# Mutational analysis of an antibody Fv designed against a Metakinetoplastina peptidylprolyl isomerase

## Starting design

The starting design was an antibody Fv modelled against a peptidylprolyl isomerase from Metakinetoplastina, with both chains touching the target. All structures and binding effects described here came from calculation rather than experiment.

Target sequence: MSRNDCVMMDKIIEGDGKTIPRQGSIVTLDYVGYLPDGRKFDSTIERGKPFVFRVGCGEVIKGWDEGIVQMSKGERSRLTMPPSLAFGSTGFPGIIPPNTVIVFEVTLLDVV

Starting design: VH: QVQLVQSGAEVKKPGASVKVSCKASGYISKHDSMHWVRQAPGQGLEWMGRILIPLDIIKYAPRLQDRVTMTRDTSTSTVYMELSSLRSEDTAVYYCARQVQSEEDDSFVWGQGTTVTVSS VL: DVVMTQSPLSLPVTLGQPASISCKSSQSLVDSAGNTYLNWFQQRPGQSPRRLIYKVSNRDSGVPDRFSGSGSGTDFTLKISRVEAEDVGVYYCMQTYHTLSTFGQGTRLEIK

Predicted complex (target, then binder):
């Protein structure tokens, strides 16, 4: 666990409070990703295709693995991540600058 | 060590579509870009677009964006490039390429190429 | 689009002599951390390209030390200190900093 680095979570819409992913769960999300200046860098809603992955297995950035297990099905939350839990000092050239805080608005659509 | 294996050669008529696959063997990192690049006979390399992994962020070359679609199947570690409304000038070798740009890894690996021939 | 301009486009060289290829970018390739995302590729006849140099001057694994890269800002150079027969092929610069990656036109190296 990073020292003081945490995903900050602000609940927008309550989930069912019961269906909560654990390590190894397959989750289906809608999300919009923002840079600190408010620009979108990605949106599953604009692509029309939800994102699916296995949580807690390093398939995604650390902030998602740590944050999604705190949500319940149907929940929409804002996840704010320091670079250590996101794209780090490298970023993704042309998309995410180095050492950038990233914000996601995430809706947990399904847990299997 | 990652290897990229592309689907076989295609012969198409004008107006058709082609879908080329690119399967990665070995581990795919969470800091990968999968590029598609084509090369018409006797010509240079033309970048077509890329998909950023793990979040499937896609950017297309503006010249092709109305005709190209890139998708990924995470369960099979396969990316696809589909080019529609084919024309004779789309005759080319199509390459996929994997780029990793992290502090720990910087690599750029190419597939073997897929020849697409568009003829009437 | 960022335009990458190579010169010369055709480079006949005597075996054992040096070769030099210029690549100029229409825009800066430097991120906020000081990294410069300029790559050089070699394509031998009938083969897929392979990367020779990344981040201006770093040789990729297995690339002979007779290949070197240099430059800054928007002006970059690939040098071959002593051309060998196996160096025949086309050389491309490529920027991977901006949202849309772009290649130079290519430089065909031939043995006189």
């Amino acid at each position: 666990m990073s020292r003081n680095d945490c995903v900050m979570m602000d609940k927008i819409i309550e989930g069912d409070g019961k269906t909560i992913p654990r390590q190894g769960s397959i989750v289906t999300l809608d999300y919009v990703g923002y840079l600190p200046d408010g620009r979108k860098f990605d949106s599953t809603i604009e692509r029309g295709k939800p994102f699916v992955f296995r949580v807690g297995c390093g398939e995604v950035i650390k902030g998602w693995d740590e944050g999604i297990v705190q949500m319940s099905k149907g929940e929409r939350s804002r996840l704010t991540m320091p670079p250590s839990l996101a794209f780090g000092s490298t970023g993704f050239p042309g998309i995410i600058p180095p050492n950038t805080v990233i914000v996601f608005e995430v809706t947990l659509l399904d847990v299997v | 060590q990652v290897q990229l294996v592309q689907s076989g050669a295609e012969v198409k008529k004008p107006g058709a579509s082609v879908k080329v696959s690119c399967k990665a063997s070995g581990y795919i990192s969470k800091h990968d870009s999968m590029h598609w690049v084509r090369q018409a006979p006797g010509q240079g390399l033309e970048w077509m677009g890329r998909i950023l992994i793990p979040l499937d962020i896609i950017k297309y070359a503006p010249r092709l964006q109305d005709r190209v679609t890139m998708t990924r199947d995470t369960s099979t570690s396969t990316v696809y490039m589909e080019l529609s409304s084919l024309r004779s000038e789309d005759t080319a070798v199509y390459y996929c390429a994997r780029q990793v740009q992290s502090e720990e890894d910087d690599s750029f690996v190419w597939g073997q190429g897929t020849t697409v021939t568009v003829s009437s | 689009d960022v335009v990458m301009t190579q010169s010369p486009l055709s480079l006949p060289v005597t075996l054992g002599q040096p070769a030099s290829i210029s690549c100029k970018s229409s825009q800066s390739l430097v991120d906020s951390a000081g990294n410069t995302y300029l790559n050089w590729f070699q394509q031998r006849p009938g083969q897929s390209p392979r990367r020779l140099i990344y981040k201006v001057s770093n040789r990729d694994s297995g690339v002979p030390d007779r290949f070197s890269g240099s430059g800054s800002g928007t002006d970059f150079t690939l040098k071959i200190s002593r051309v060998e027969a196996e160096d025949v092929g086309v050389y491309y610069c490529m920027q991977t900093y901006h949202t849309l990656s772009t290649f130079g036109q290519g430089t065909r190296l031939e043995i006189k």

Binder residues carry the prefix H: (heavy) or L: (light), and unprefixed residues belong to the target. Numbering is sequential along each chain and follows no antibody scheme.

CDR-H2 formed the centre of the interface. H:L55 sat against F51, W64 and F104 while its backbone hydrogen-bonded to Y31 and R47, and H:L52, H:P54 and H:I57 added packing around it. In CDR-H3, H:E103 bonded to S89. The light chain lay along the same target loop, at P93, G94 and P98.

Each step mutated the best design so far, called the template, and was compared with it.

## Step 1: H:H31R

H:H31R left predicted binding essentially unchanged. The CDR-H1 histidine had only grazed F92, whereas the longer arginine lay against F87 and hydrogen-bonded to its backbone. These contacts brought no clear benefit, and the mutation was not kept.

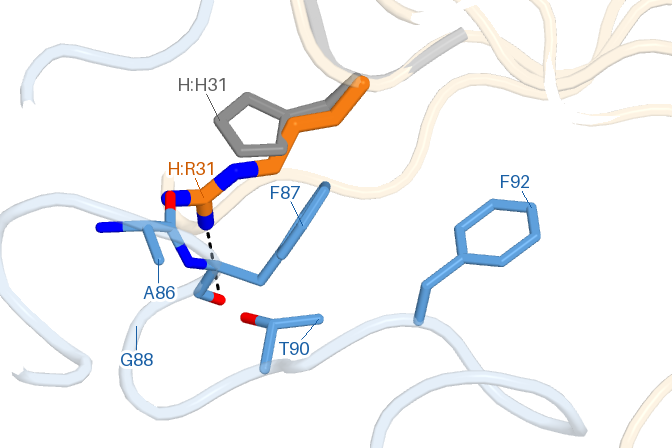
H:H31R near F87 and F92, with the old side chain in gray, the new one in orange and target residues in blue. These views use one predicted model apiece and draw its polar contacts as dashes; only those that persist from model to model count as bonds in the text.

## Step 2: L:Y97A

With L:Y97A, predicted affinity was higher, and the variant became the template. This CDR-L3 position formed a backbone-to-backbone hydrogen bond with G94 both before and after, so the contacts did not explain the gain. The bond needed no ring, and removing that bulk may have let the loop settle more easily.

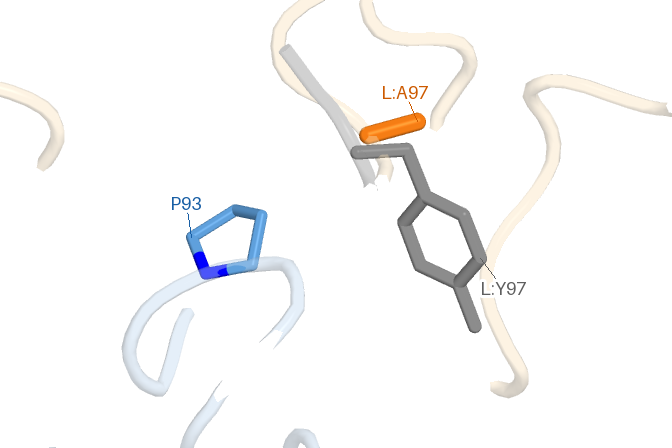
L:Y97A beside target residue P93.

## Step 3: H:I57R and L:A33I

The pair H:I57R and L:A33I underperformed in silico and was dropped. In CDR-H2, arginine retained the isoleucine's packing against F41 and D42, reached I95 and bonded to the F41 backbone. In CDR-L1, L:I33 met P98 as alanine had. Although H:S33 gained contact with F92, H:P54 lost V60 and H:K59 lost I95. Those losses, or the cost of partly burying a charge, may have outweighed the additions.

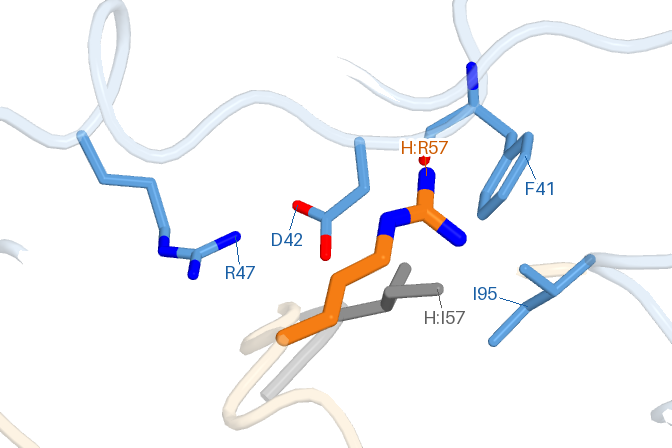
H:I57R among F41, D42, R47 and I95.

## Step 4: H:K30Y and L:D31Y

Predicted affinity stayed about level after H:K30Y and L:D31Y, so the template stood. The CDR-H1 lysine had only brushed G58 and V60, while tyrosine covered V60, I61 and K62. L:Y31 kept P98, added F92 and P93, and bonded to the I96 backbone. L:S32 also reached P98, but H:P54, L:A33 and L:Y37 lost their respective contacts with V60, P98 and P93. The new rings appeared partly to take over surface that their neighbours had already covered.

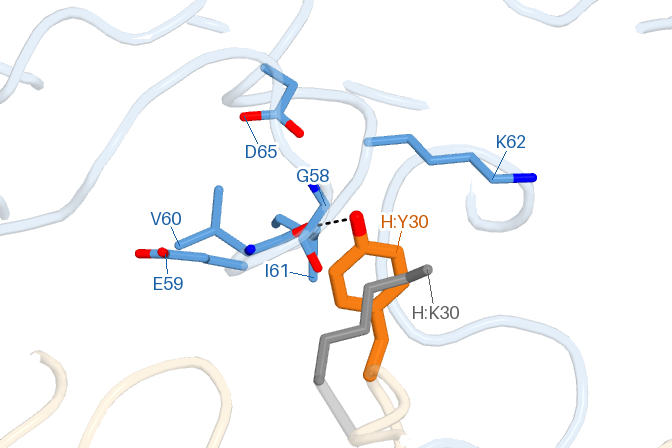
H:K30Y alongside the target stretch from G58 to K62.

## Step 5: H:K30P and H:I57L

H:K30P with H:I57L improved predicted binding, and both were carried forward. Proline rested on V60 and I61, a nonpolar patch that lysine had scarcely engaged. Leucine stayed against D42 but exchanged F41 for I95, and H:S33 gained contact with F92. A better hydrophobic fit was a plausible cause, though neither mutation was tested alone.

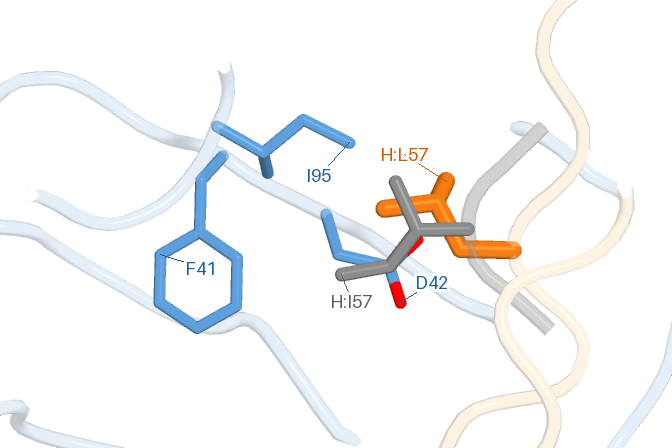
H:I57L with F41, D42 and I95.

## Step 6: L:T99V

L:T99V made no appreciable difference to predicted affinity and was set aside. The CDR-L3 threonine had hydrogen-bonded to the G94 backbone; valine, similar in shape but lacking the hydroxyl, simply leaned on G94. That bond therefore seemed replaceable by packing.

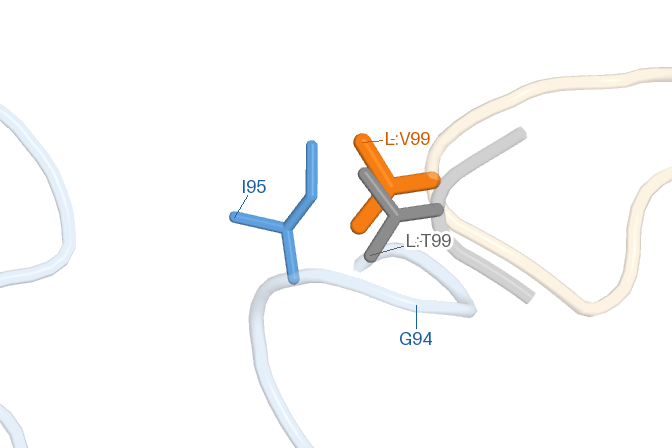
L:T99V next to G94 and I95.

## Step 7: H:L52I and H:S102T

After H:L52I and H:S102T, predicted binding was effectively unchanged, and the template was retained. Isoleucine covered F92 and I95 as leucine had, while threonine in CDR-H3 remained, like serine, at the fringe of T90. Both mutations preserved the local chemistry.

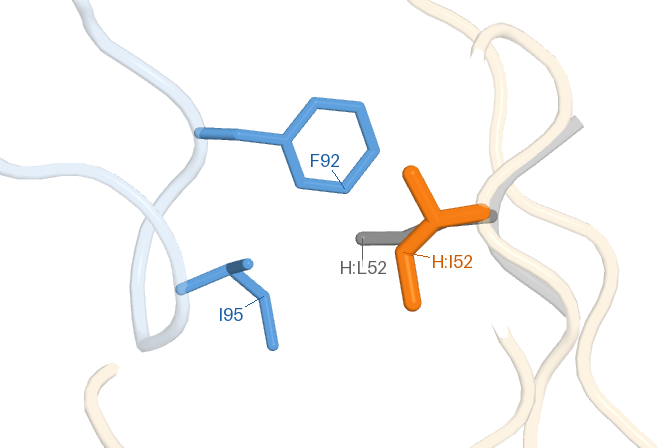
H:L52I facing F92 and I95.

## Step 8: H:H31L, H:D56W, H:K59L and H:E103L

Combining H:H31L, H:D56W, H:K59L and H:E103L sharply reduced predicted binding, and none was kept. H:L31 made firmer contact with F87, H:L59 stayed on I95, and H:W56 kept its backbone bond to R47 while extending its packing from F51 to R47 and K49. However, H:L103 could not reproduce the glutamate's bond to S89, and H:L55 lost its backbone bonds to Y31 and R47. The added nonpolar contact probably failed to repay these polar losses, though no single mutation could be blamed.

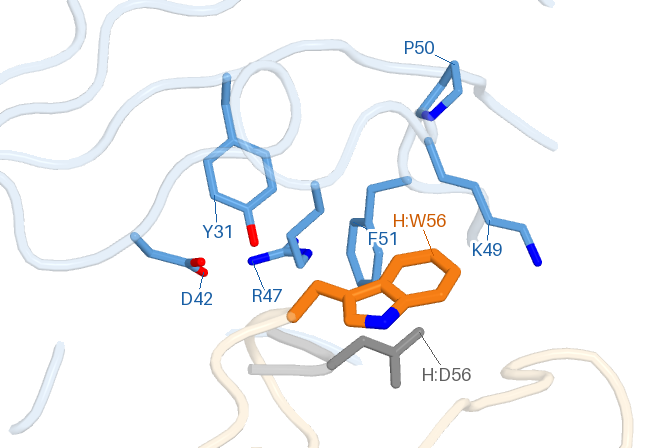
H:D56W near Y31, R47, K49 and F51.

## Step 9: H:Q99L

H:Q99L performed on a par with the template in silico and was not adopted. Neither residue at this CDR-H3 position touched the target consistently. The H:R50 bond to the P93 backbone and the H:K59 contact with I95 both disappeared, without evident net cost.

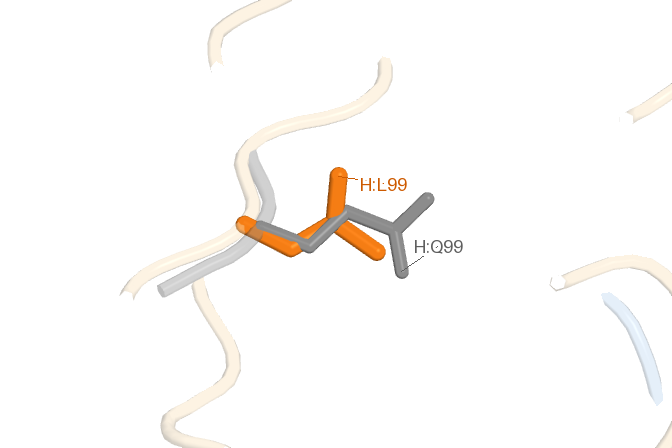
H:Q99L, with no target residue near enough to be shown.

## Step 10: L:Y37L and L:A97L

Predicted affinity was lower with L:Y37L and L:A97L, and both were discarded. L:L37 still met P93 and L:L97 kept the backbone bond to G94, so the contacts offered no explanation. A preference for a small residue at light-chain position 97 would agree with step 2, but losing the aromatic ring against P93 might also have mattered.

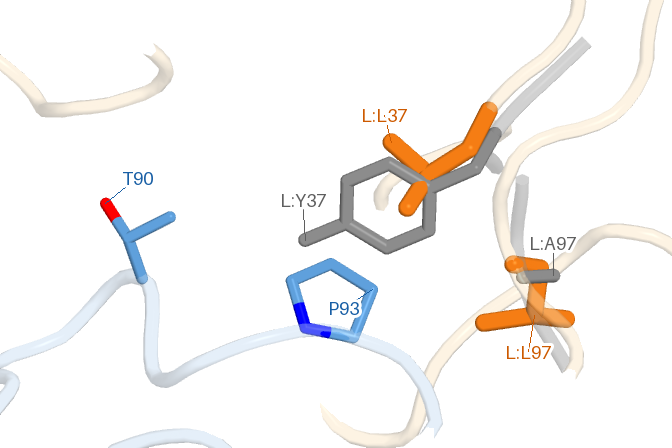
L:A97L and L:Y37L with T90 and P93.

## Step 11: H:P30S

H:P30S left predicted binding much as it was, and proline stayed in the template. Serine gave up the packing against V60 and I61 and only skimmed I61 and F87. This suggested that the gain in step 5 owed less to proline's contacts than to H:I57L or to removal of the lysine.

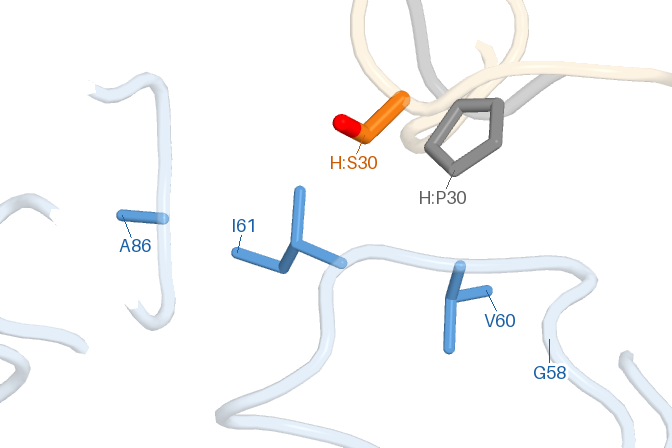
H:P30S near G58, V60, I61 and A86.

## Step 12: H:S29G, H:H31R, H:L52I and H:S102T

The variant carrying H:S29G, H:H31R, H:L52I and H:S102T outperformed the template in silico and replaced it. Where histidine had made only glancing contact, H:R31 lay on F87 and bonded to the backbones of F87 and G91, a role suited to arginine's hydrogen-bond donors. Contacts at the other mutated positions did not change. Elsewhere, H:D56 formed a salt bridge with K49, H:L57 reached R47, H:L55 traded F87 for F41, and H:S33 lost F92.

Three of these mutations had been neutral in steps 1 and 7. H:G29 had no stable target contact, but its flexibility may have helped CDR-H1 to position the arginine. The gain could be assigned only to the combination.

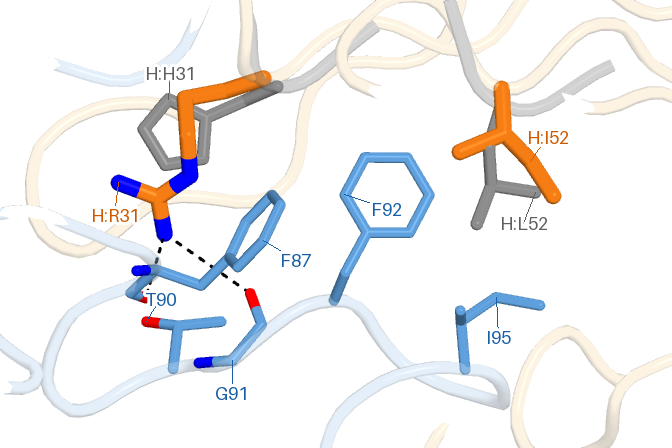
H:H31R and H:L52I with F87, G91, F92 and I95.

## Step 13: H:R31E and H:D32L

H:R31E together with H:D32L gave a far lower predicted affinity and was rejected. Glutamate, whose charged side chain cannot donate hydrogen bonds to backbone carbonyls, lost the links to F87 and G91. H:L32 remained as marginal to F92 as aspartate had been. H:P30 also lost I61, and H:P54 moved from F87 and F92 to V60, suggesting that the disturbance spread into CDR-H2.

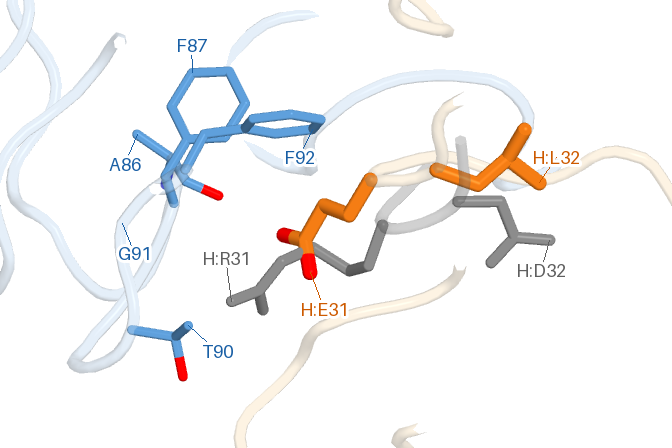
H:R31E and H:D32L beside A86, F87, G91 and F92.

## Step 14: H:P30F and L:T99R

Predicted binding was greatly reduced by H:P30F and L:T99R, so neither was retained. Phenylalanine kept V60 and I61 but exchanged E59 for F87, and arginine forfeited the threonine's bond to G94. H:Y27 swapped its bond to the G58 backbone for packing against E59, while H:P54 left F87 and F92 for F51. Since the G94 bond had been dispensable in step 6, crowding by the larger side chains or the new charge seemed likelier causes.

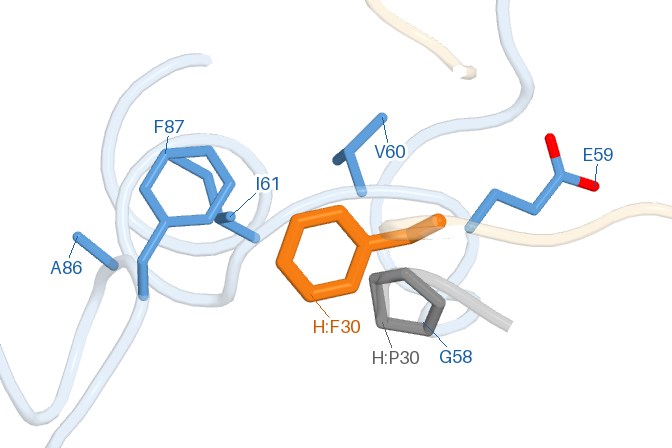
H:P30F near E59, V60, I61 and F87.

## Step 15: H:R50Y, H:L57E, H:E103Q and L:D31M

The set H:R50Y, H:L57E, H:E103Q and L:D31M underperformed severely in silico and was dropped. The variant could not be placed reliably on the target, leaving its contacts unknown. In the template, H:R50 had bonded to the P93 backbone, H:E103 had formed a hydrogen-bond network with S89 and T90, and L:D31 had touched P98. H:L57 had rested on D42 and R47, so glutamate there might have been repelled by D42, but this remained conjecture.

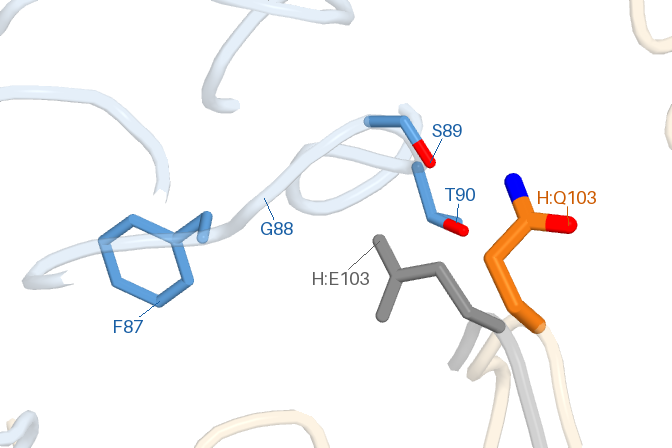
H:E103Q near S89 and T90, with the variant superimposed on the template's pose.

## Step 16: H:P30W and H:D32F

With H:P30W and H:D32F, predicted affinity was lower, and the template was kept. Tryptophan covered E59, V60 and I61 just as proline had, and H:F32 still hardly reached F92. H:R31 gained F92 and H:P54 shifted from F92 to V60, while H:Y27 lost its G58 bond and H:L57 lost R47. As in step 14, extra bulk appeared to unsettle neighbouring contacts.

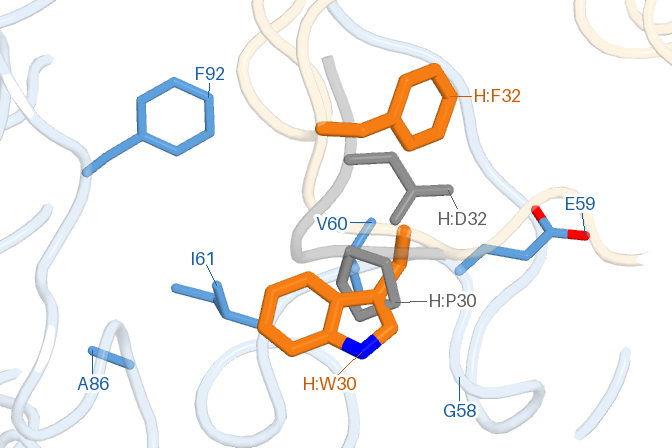
H:P30W and H:D32F with E59, V60, I61 and F92.

## Final design

The best design was the template from step 12, whose predicted affinity was far higher than that of the start. It carried H:S29G, H:K30P, H:H31R, H:L52I, H:I57L, H:S102T and L:Y97A, and its interface was modelled with confidence.

Final design: VH: QVQLVQSGAEVKKPGASVKVSCKASGYIGPRDSMHWVRQAPGQGLEWMGRIIIPLDLIKYAPRLQDRVTMTRDTSTSTVYMELSSLRSEDTAVYYCARQVQTEEDDSFVWGQGTTVTVSS VL: DVVMTQSPLSLPVTLGQPASISCKSSQSLVDSAGNTYLNWFQQRPGQSPRRLIYKVSNRDSGVPDRFSGSGSGTDFTLKISRVEAEDVGVYYCMQTAHTLSTFGQGTRLEIK

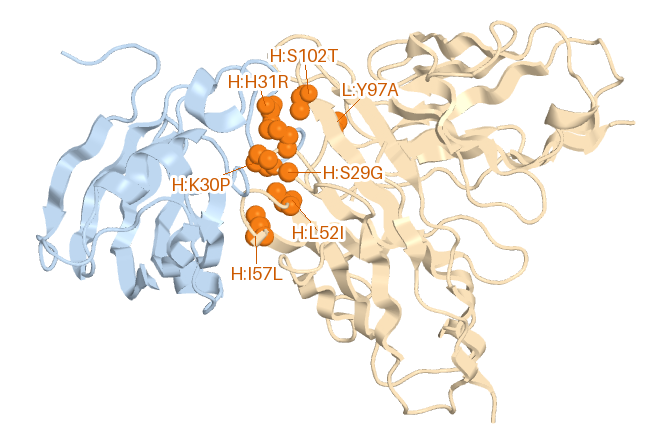
The final complex, with the target in pale blue, the binder in pale orange and side chains that differ from the start as orange spheres.

## What the target favoured in a binder

The predictions favoured a nonpolar CDR-H2 core, with H:I52 or leucine against F92 and I95, H:P54 on F87 and F92, H:L55 against F41 and F104, and uncharged H:L57 beside D42. Polar contacts framed this core. The CDR-H2 backbone bonded to Y31 and R47, acidic H:D56 paired with K49, H:R31 donated bonds to the F87 and G91 backbones, and H:E103 engaged S89 and T90. On the light chain, the favoured arrangement had a small L:A97 bonding through its backbone to G94, with L:Y37 on P93.

The predictions disfavoured variants with a charge at heavy-chain position 57, an acid at 31, large nonpolar residues at 32, or a replacement for H:E103, although all of these came with other mutations. At heavy-chain position 30, proline and serine served about equally, whereas variants with aromatic residues were neutral at best. Added bulk and extra contacts did not reliably raise predicted affinity, and the designs that advanced preserved the hydrogen bonds around CDR-H2.